# Mutating a helical minibinder against ribosome-binding factor A

The starting design was an 85-residue, four-helix minibinder against ribosome-binding factor A.

Target: MKKKSSRLIRINEEIKKELSNLIRTELKDPRVNPMTTVVNVHTTSDLKHCKVFISVLGNEEDKEETVNALNKASSFIRTEIARLINLRNTPELKFIKDDSIEQSIHMSKIIDEISKKDE

Starting design: QSAYEQMLEVIVELLRSAKTPALRREVRRELKAGKARQFGAPNPLYGRLSMVNTLLRLAGRVKAPERTRRMLRRMKRDAEREIAQ

Here is the predicted structure of the unmutated complex.
């Protein structure tokens, strides 16, 4: 169990590293916002699927366009990752928008606003 | 309605269900700690599941309406399903 968990951690770190580099340097799609950051990746234990959480600077239209472009390019990106990481079974990639900073701030405001009504 | 919006609705309901100021302060502290664990988690899907589990515990603490507990159980199943996909 620990051995397999450590392997997945290393695989996720390798995918995150190479994805970040590939998006920044090799993907020349103008629909992909240049201020796109890979926040984290999650690969299933059977190595078949990898969810890629990305942060995109911009309005909601920019975020949606970037996510759609990345998902449309996912087969190309998967092939490039397979070359770079030397995995025999490279997972399918799905790119997902990460709104966590905005959501964290908003959730704190809600908790504080409701709590203050008691005082 | 997104999972995030459902979570906010539950948070509001739990705070309103806490019938004493002392219990509300406890719920507030636990919600803030849960938020920190959710948004500090390396994997957002596991972070969300962690928060749903916190909300379930707090729903028991404040004796939230059954509707709220059913919504949380659905949210838990949805989070687990997304993790498995």
């Amino acid at each position: 169990m620990k051995k397999k968990s450590s392997r997945l951690i290393r695989i996720n770190e390798e995918i995150k590293k190479e994805l970040s580099n590939l998006i920044r340097t090799e993907l020349k799609d103008p629909r992909v916002n240049p201020m796109t950051t890979v926040v984290n990746v999650h690969t299933t234990s059977d190595l078949k699927h990898c969810k890629v959480f990305i942060s995109v600077l911009g309005n909601e239209e920019d975020k949606e366009e970037t996510v759609n472009a990345l998902n449309k390019a996912s087969s190309f990106i998967r092939t490039e990752i397979a070359r770079l990481i030397n995995l025999r079974n490279t997972p399918e990639l799905k790119f997902i928008k990460d709104d966590s900073i905005e959501q964290s701030i908003h959730m704190s405001k809600i908790i504080d606003e409701i709590s203050k009504k008691d005082e | 309605q997104s999972a995030y919006e459902q979570m906010l609705e539950v948070i509001v309901e739990l705070l309103r269900s806490a019938k004493t100021p002392a219990l509300r302060r406890e719920v507030r502290r636990e919600l803030k700690a849960g938020k920190a664990r959710q948004f500090g988690a390396p994997n957002p899907l596991y972070g969300r599941l962690s928060m749903v589990n916190t909300l379930l515990r707090l729903a028991g603490r404040v004796k939230a309406p059954e509707r709220t507990r059913r919504m949380l159980r659905r949210m838990k199943r949805d989070a687990e399903r997304e993790i498995a996909q």

Binder helices 1 and 2 lay against the target helix bearing M107, I111 and I114. The binder's P42 to L45 stretch and C-terminus met the target's strands at N40, H42, K51 and F53. Every structure and outcome described here was computed, not measured.

Each mutant was compared with the working design, the best up to that point. All mutations were in the binder.

## F39->L

The predicted effect was positive, and this mutant became the working design. In helix 2, leucine kept phenylalanine's contacts with target S100 and S104 but exchanged Q103 and M107 for I101. Binder N43 and P44 also gained packing on target F53 and D98, respectively, so the benefit may have come from resettling the wider interface.

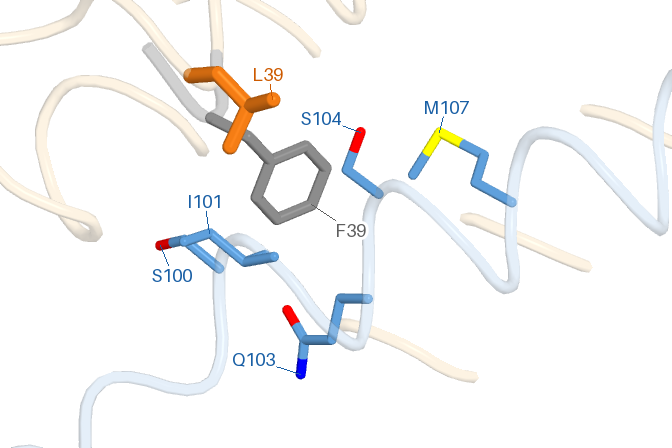
F39->L near target S100, I101 and M107, with the old side chain gray, the new one orange and target residues blue. Here and below, any dashes link polar atoms that lie close in one sampled model; the text counts only contacts that most of the models share.

## V12->A + R28->E + L39->A + L45->K

This mutant scored far below the working design and gave no reliable pose. Binder V12, L39 and L45 had supplied nonpolar packing on target I114, I101 and F53, respectively, while R28 had hydrogen-bonded to target S115. Shrinking or charging those nonpolar residues, and placing glutamate near target D112, could all have contributed.

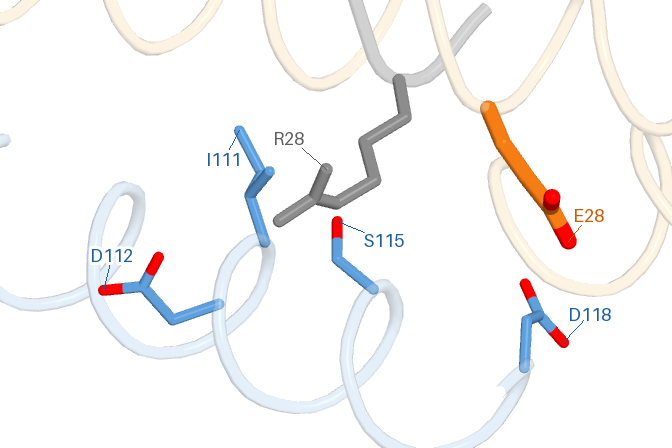
R28->E near target I111, D112 and S115.

## R28->K + L39->F + A84->E

Together these scored above the working design and were carried forward. Binder K28 traded a hydrogen bond to target S115 for a salt bridge with D112. The restored F39 again covered target Q103 and M107, while E84 in helix 4 only grazed target T44. Since leucine had earlier outscored phenylalanine, the accompanying mutations plausibly mattered.

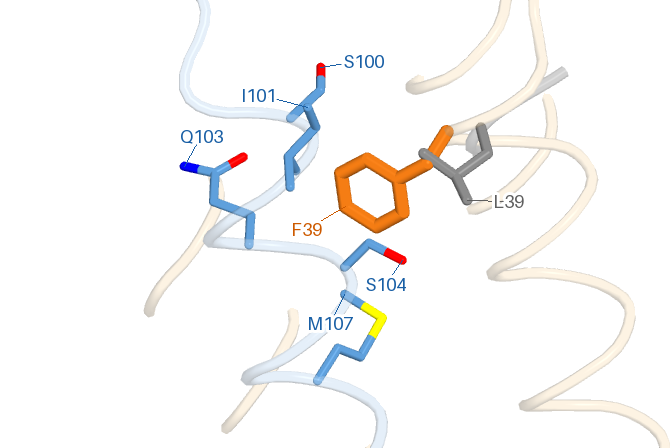
L39->F near target S100, Q103, S104 and M107.

## R16->K + F39->M + P44->A + E84->S

The predicted effect was neutral, and the working design stayed. Binder K16 avoided arginine's close approach to the like-charged target K117, and A44 added packing on target D98. However, M39 lost target Q103 and M107, S84 made no lasting contact, and binder K32 lost its salt bridge to target D112. Gains and losses may have cancelled.

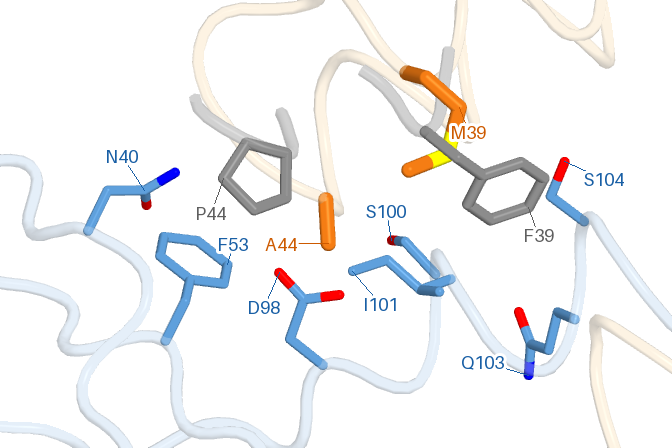
F39->M and P44->A near target F53, D98, S100 and I101.

## L15->I + N43->D + P44->I + A64->V

This combination scored above the working design and replaced it. At the start of helix 3, I44 kept proline's packing on target F53 and added packing and a backbone hydrogen bond with target N40. Unlike proline, isoleucine has a backbone NH to donate, which may suit this strand. Binder D43 kept the hydrogen bond to target H42 and added packing there, as did binder Y46. I15 retained target I114 but lost I111, and V64 made no steady contact. No mutation could be credited alone.

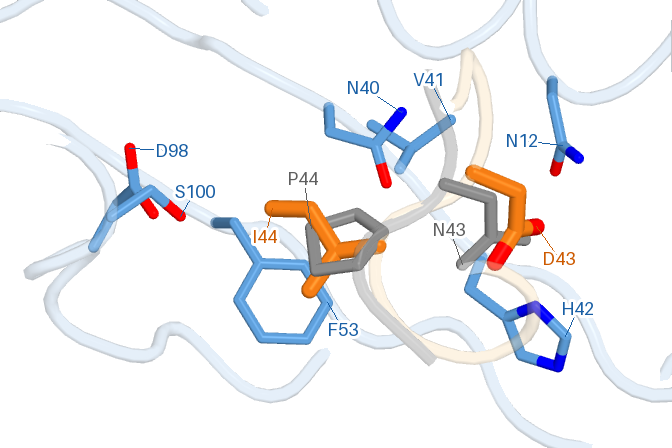
P44->I and N43->D near target N40, H42 and F53.

## L8->A + K28->R + E82->Y

The predicted effect was strongly negative. In helix 1, the small A8 lost leucine's packing on target M107, and nearby binder Y4 lost hydrogen bonds to target Q103 and H106. R28 shifted from target I111 to S115. The uncharged Y82 kept glutamate's backbone hydrogen bond to target K51 but not its salt bridge.

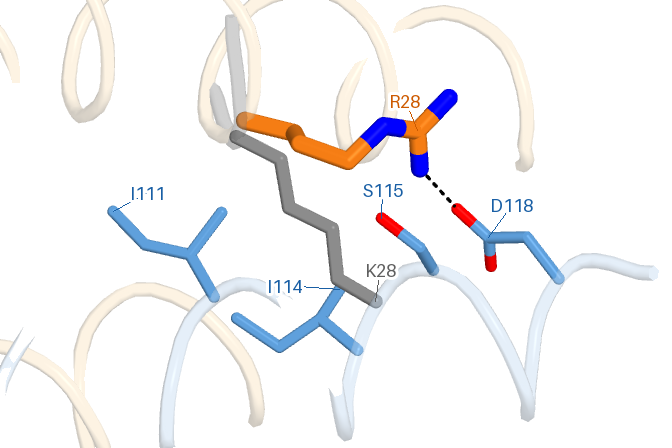
K28->R near target I111 and S115, with the old binder overlaid on the new pose.

## L8->W + K35->S + E82->Q

This mutant scored below the working design. The bulky W8 packed on target H106 and I110 instead of M107, and binder Y4 again lost hydrogen bonds. The short S35 lacked lysine's hydrogen bonds to target S104 and S108, while Q82 gave up the salt bridge to target K51. Any of these losses could have been responsible.

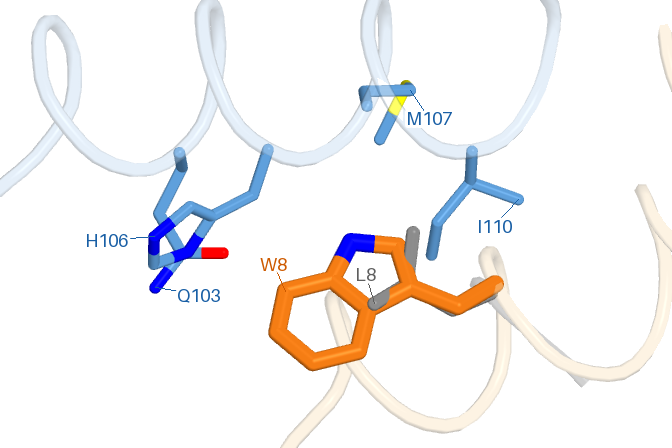
L8->W near target H106, M107 and I110.

## Y4->F + I15->L + I44->P + E84->A

The predicted effect was negative. Without a hydroxyl, binder F4 still packed on target Q103 but made none of tyrosine's hydrogen bonds. P44 lost the backbone bond to target N40, and A84 lost the hydrogen bond glutamate now made to target S45. L15 regained target I111, apparently too little to compensate.

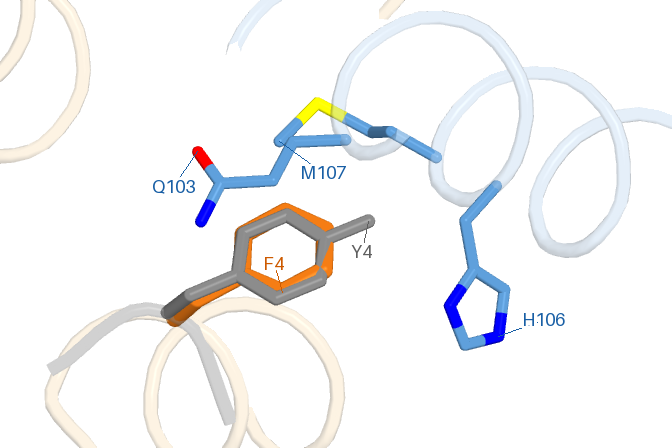
Y4->F near target Q103, H106 and M107.

## K35->T + F39->L + D43->S

These mutations scored well below the working design. Binder T35 still touched target M107 but bonded to neither S104 nor S108, and L39 lost target Q103 and M107. S43 left target H42 for F53, while binder I44 came away from target N40. Contacts thus loosened on both helix and strands, and leucine's earlier benefit was not evident in this company.

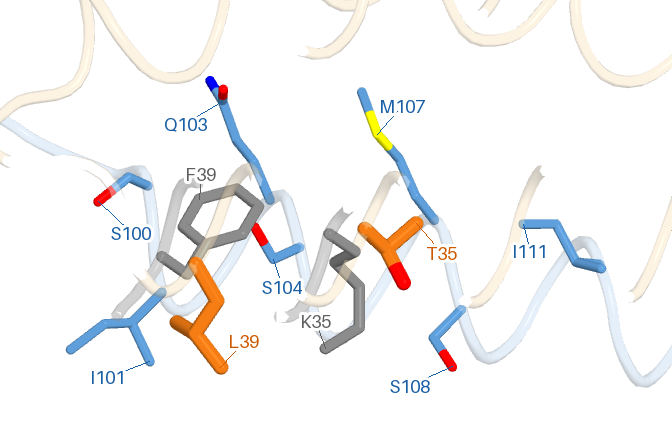
K35->T and F39->L near target S104, M107 and S108.

## I11->K + L31->M + K32->Y

A large negative effect was predicted. Binder K11 still packed on target M107 and added I111, but brought a charge into a nonpolar patch, which is generally costly. M31 lost leucine's contact with target I111. Y32 also left I111, and replaced the salt bridge to target D112 with a hydrogen bond.

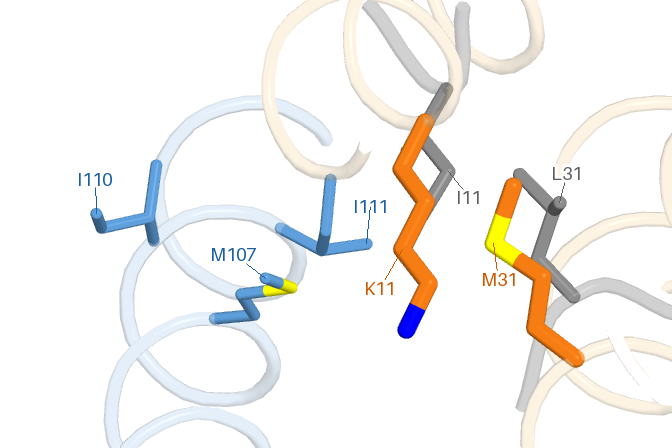
I11->K and L31->M near target M107 and I111.

## Y4->Q + L8->V + I15->F + K28->F

The mutant scored far below the working design. Binder Q4 merely brushed target H106, V8 moved from target M107 to I110, and F39 also lost M107. The new rings at 15 and 28 both reached target S115, but this seemingly could not offset the thinner cover over M107 and binder I44's loss of target N40.

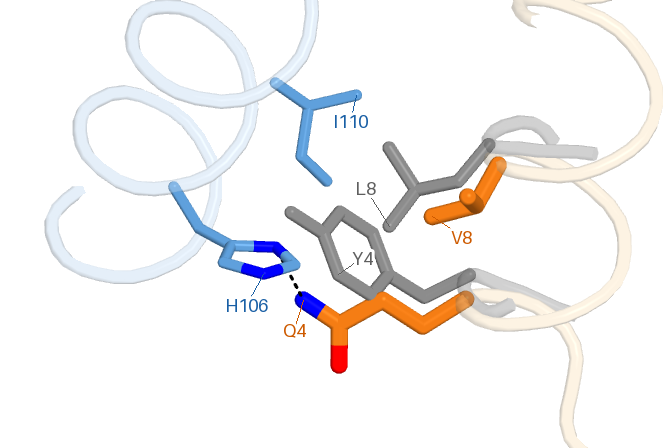
Y4->Q and L8->V near target H106 and I110, with the old binder overlaid on the new pose.

## I83->T

Alone, this mutation had a strongly negative predicted effect. In helix 4, threonine kept the backbone hydrogen bond to target H42 but lost isoleucine's packing on it, and binder E82 lost its backbone bond to target K51. The larger, nonpolar side chain probably helped seat the C-terminus against the strands.

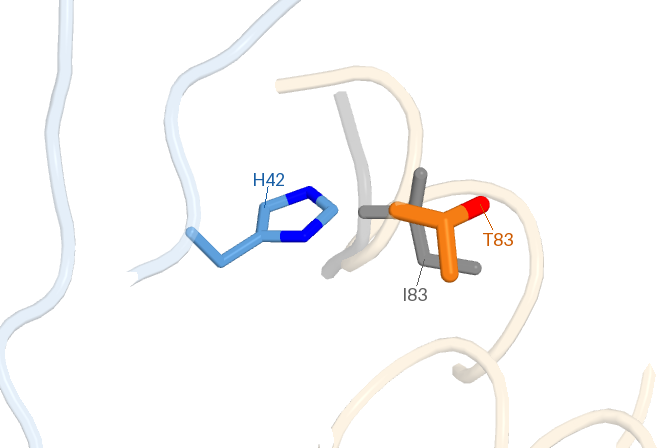
I83->T beside target H42.

## I15->Y

This mutant scored about level with the working design and was not adopted. Tyrosine kept the packing on target I114, reached S115 and hydrogen-bonded to D118, while binder V12 lost I114. The position accepted a large ring, but extra contacts at this edge brought no clear gain.

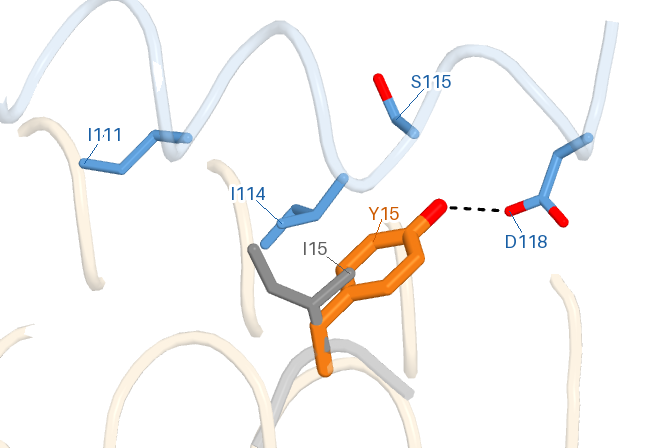
I15->Y near target I114, S115 and D118.

## K35->L

The predicted effect was negative and large. Leucine preserved the packing on target M107 and S108 but could not hydrogen-bond to S104 or S108. Binder Y4, L8 and F39 also lost contacts around target Q103 and M107. Lysine seemed to serve twice, packing with its hydrocarbon stem and fixing the helices' alignment with its amino group.

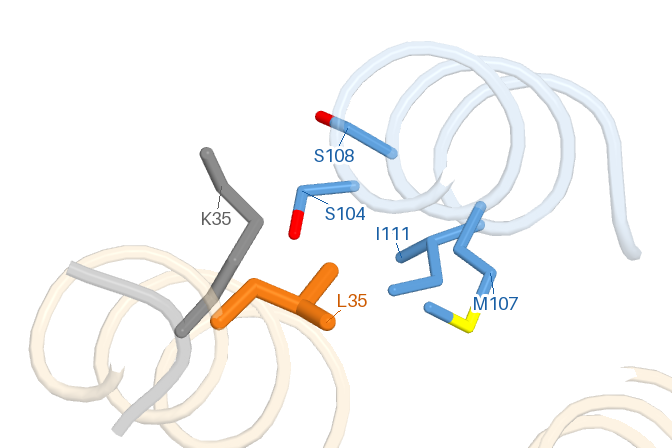
K35->L near target S104, M107 and S108.

## K35->N + I44->R + E82->K

This set scored far below the working design. Binder N35 hydrogen-bonded to target S104 but missed S108. R44 kept the backbone bond to target N40 and gained a salt bridge with D98, whereas K82 replaced the salt bridge to target K51 with a like charge. Binder F39 also lost target Q103 and M107, leaving several possible causes.

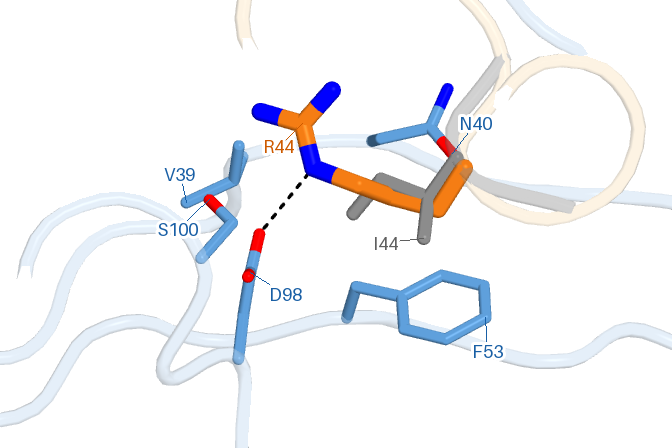
I44->R near target N40, F53 and D98.

## K32->F + I83->A + E84->N

The predicted effect was heavily negative, and no dependable pose emerged. Binder K32 had paired with target D112, I83 had packed on target H42, and E84 had hydrogen-bonded to target S45. Given the threonine result, shrinking I83 was a plausible contributor.

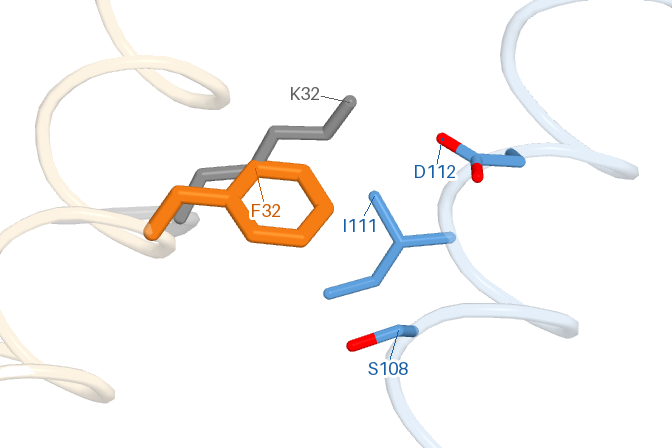
K32->F near target S108, I111 and D112.

## Y4->H

Histidine scored about the same as tyrosine, so the working design was retained. Binder H4 kept the packing on target Q103 and the hydrogen bond to H106, but lost the M107 contacts and the bond to Q103's backbone. A polar ring reaching H106 appeared sufficient.

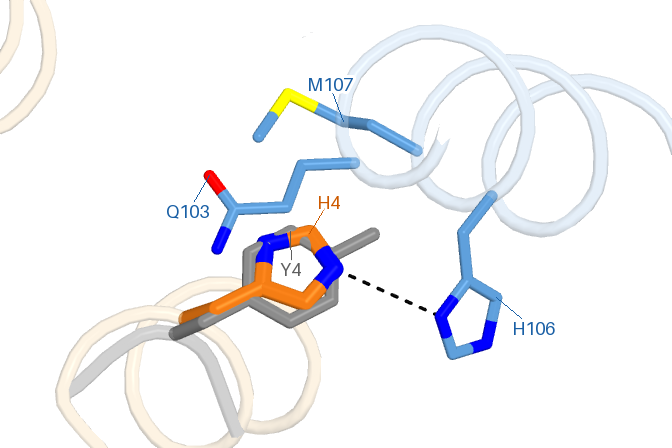
Y4->H near target Q103, H106 and M107.

## The resulting design

The best design carried L15->I + R28->K + N43->D + P44->I + A64->V + A84->E, with F39 restored. It scored far above the start, and its interface was predicted with confidence.

Final design: QSAYEQMLEVIVELIRSAKTPALRREVKRELKAGKARQFGAPDILYGRLSMVNTLLRLAGRVKVPERTRRMLRRMKRDAEREIEQ

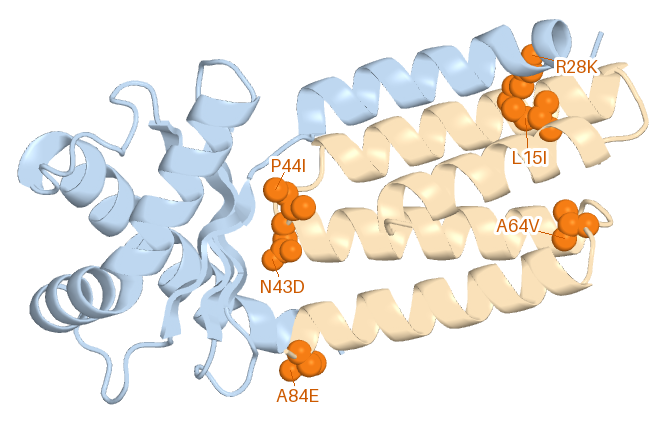
The whole complex, with the target pale blue, the binder pale orange and side chains differing from the start as orange spheres.

## What the target wants

On the target helix, the predictions favored nonpolar cover over M107, I111 and I114, supplied by binder M7, L8, I11, V12, I15, L31 and F39. They also favored lysine at binder 35, reaching both target S104 and S108, and a hydrogen-bonding ring at 4, facing target H106. Binder K32 paired with target D112, though it was only mutated alongside other positions. Position 15 tolerated a larger side chain, and the preference at 39 depended on context.

On the strands, the predictions favored binder I83 packed on target H42. The best design also had a non-proline residue at 44 bonding to target N40, and acidic residues at 43, 82 and 84 meeting target H42, K51 and S45, respectively.

The clearest changes to avoid were removing the amino group at binder 35 and making 83 smaller and polar. Combined mutants also argued, less directly, against resizing binder L8, charging the nonpolar patch, or placing a positive charge opposite target K51.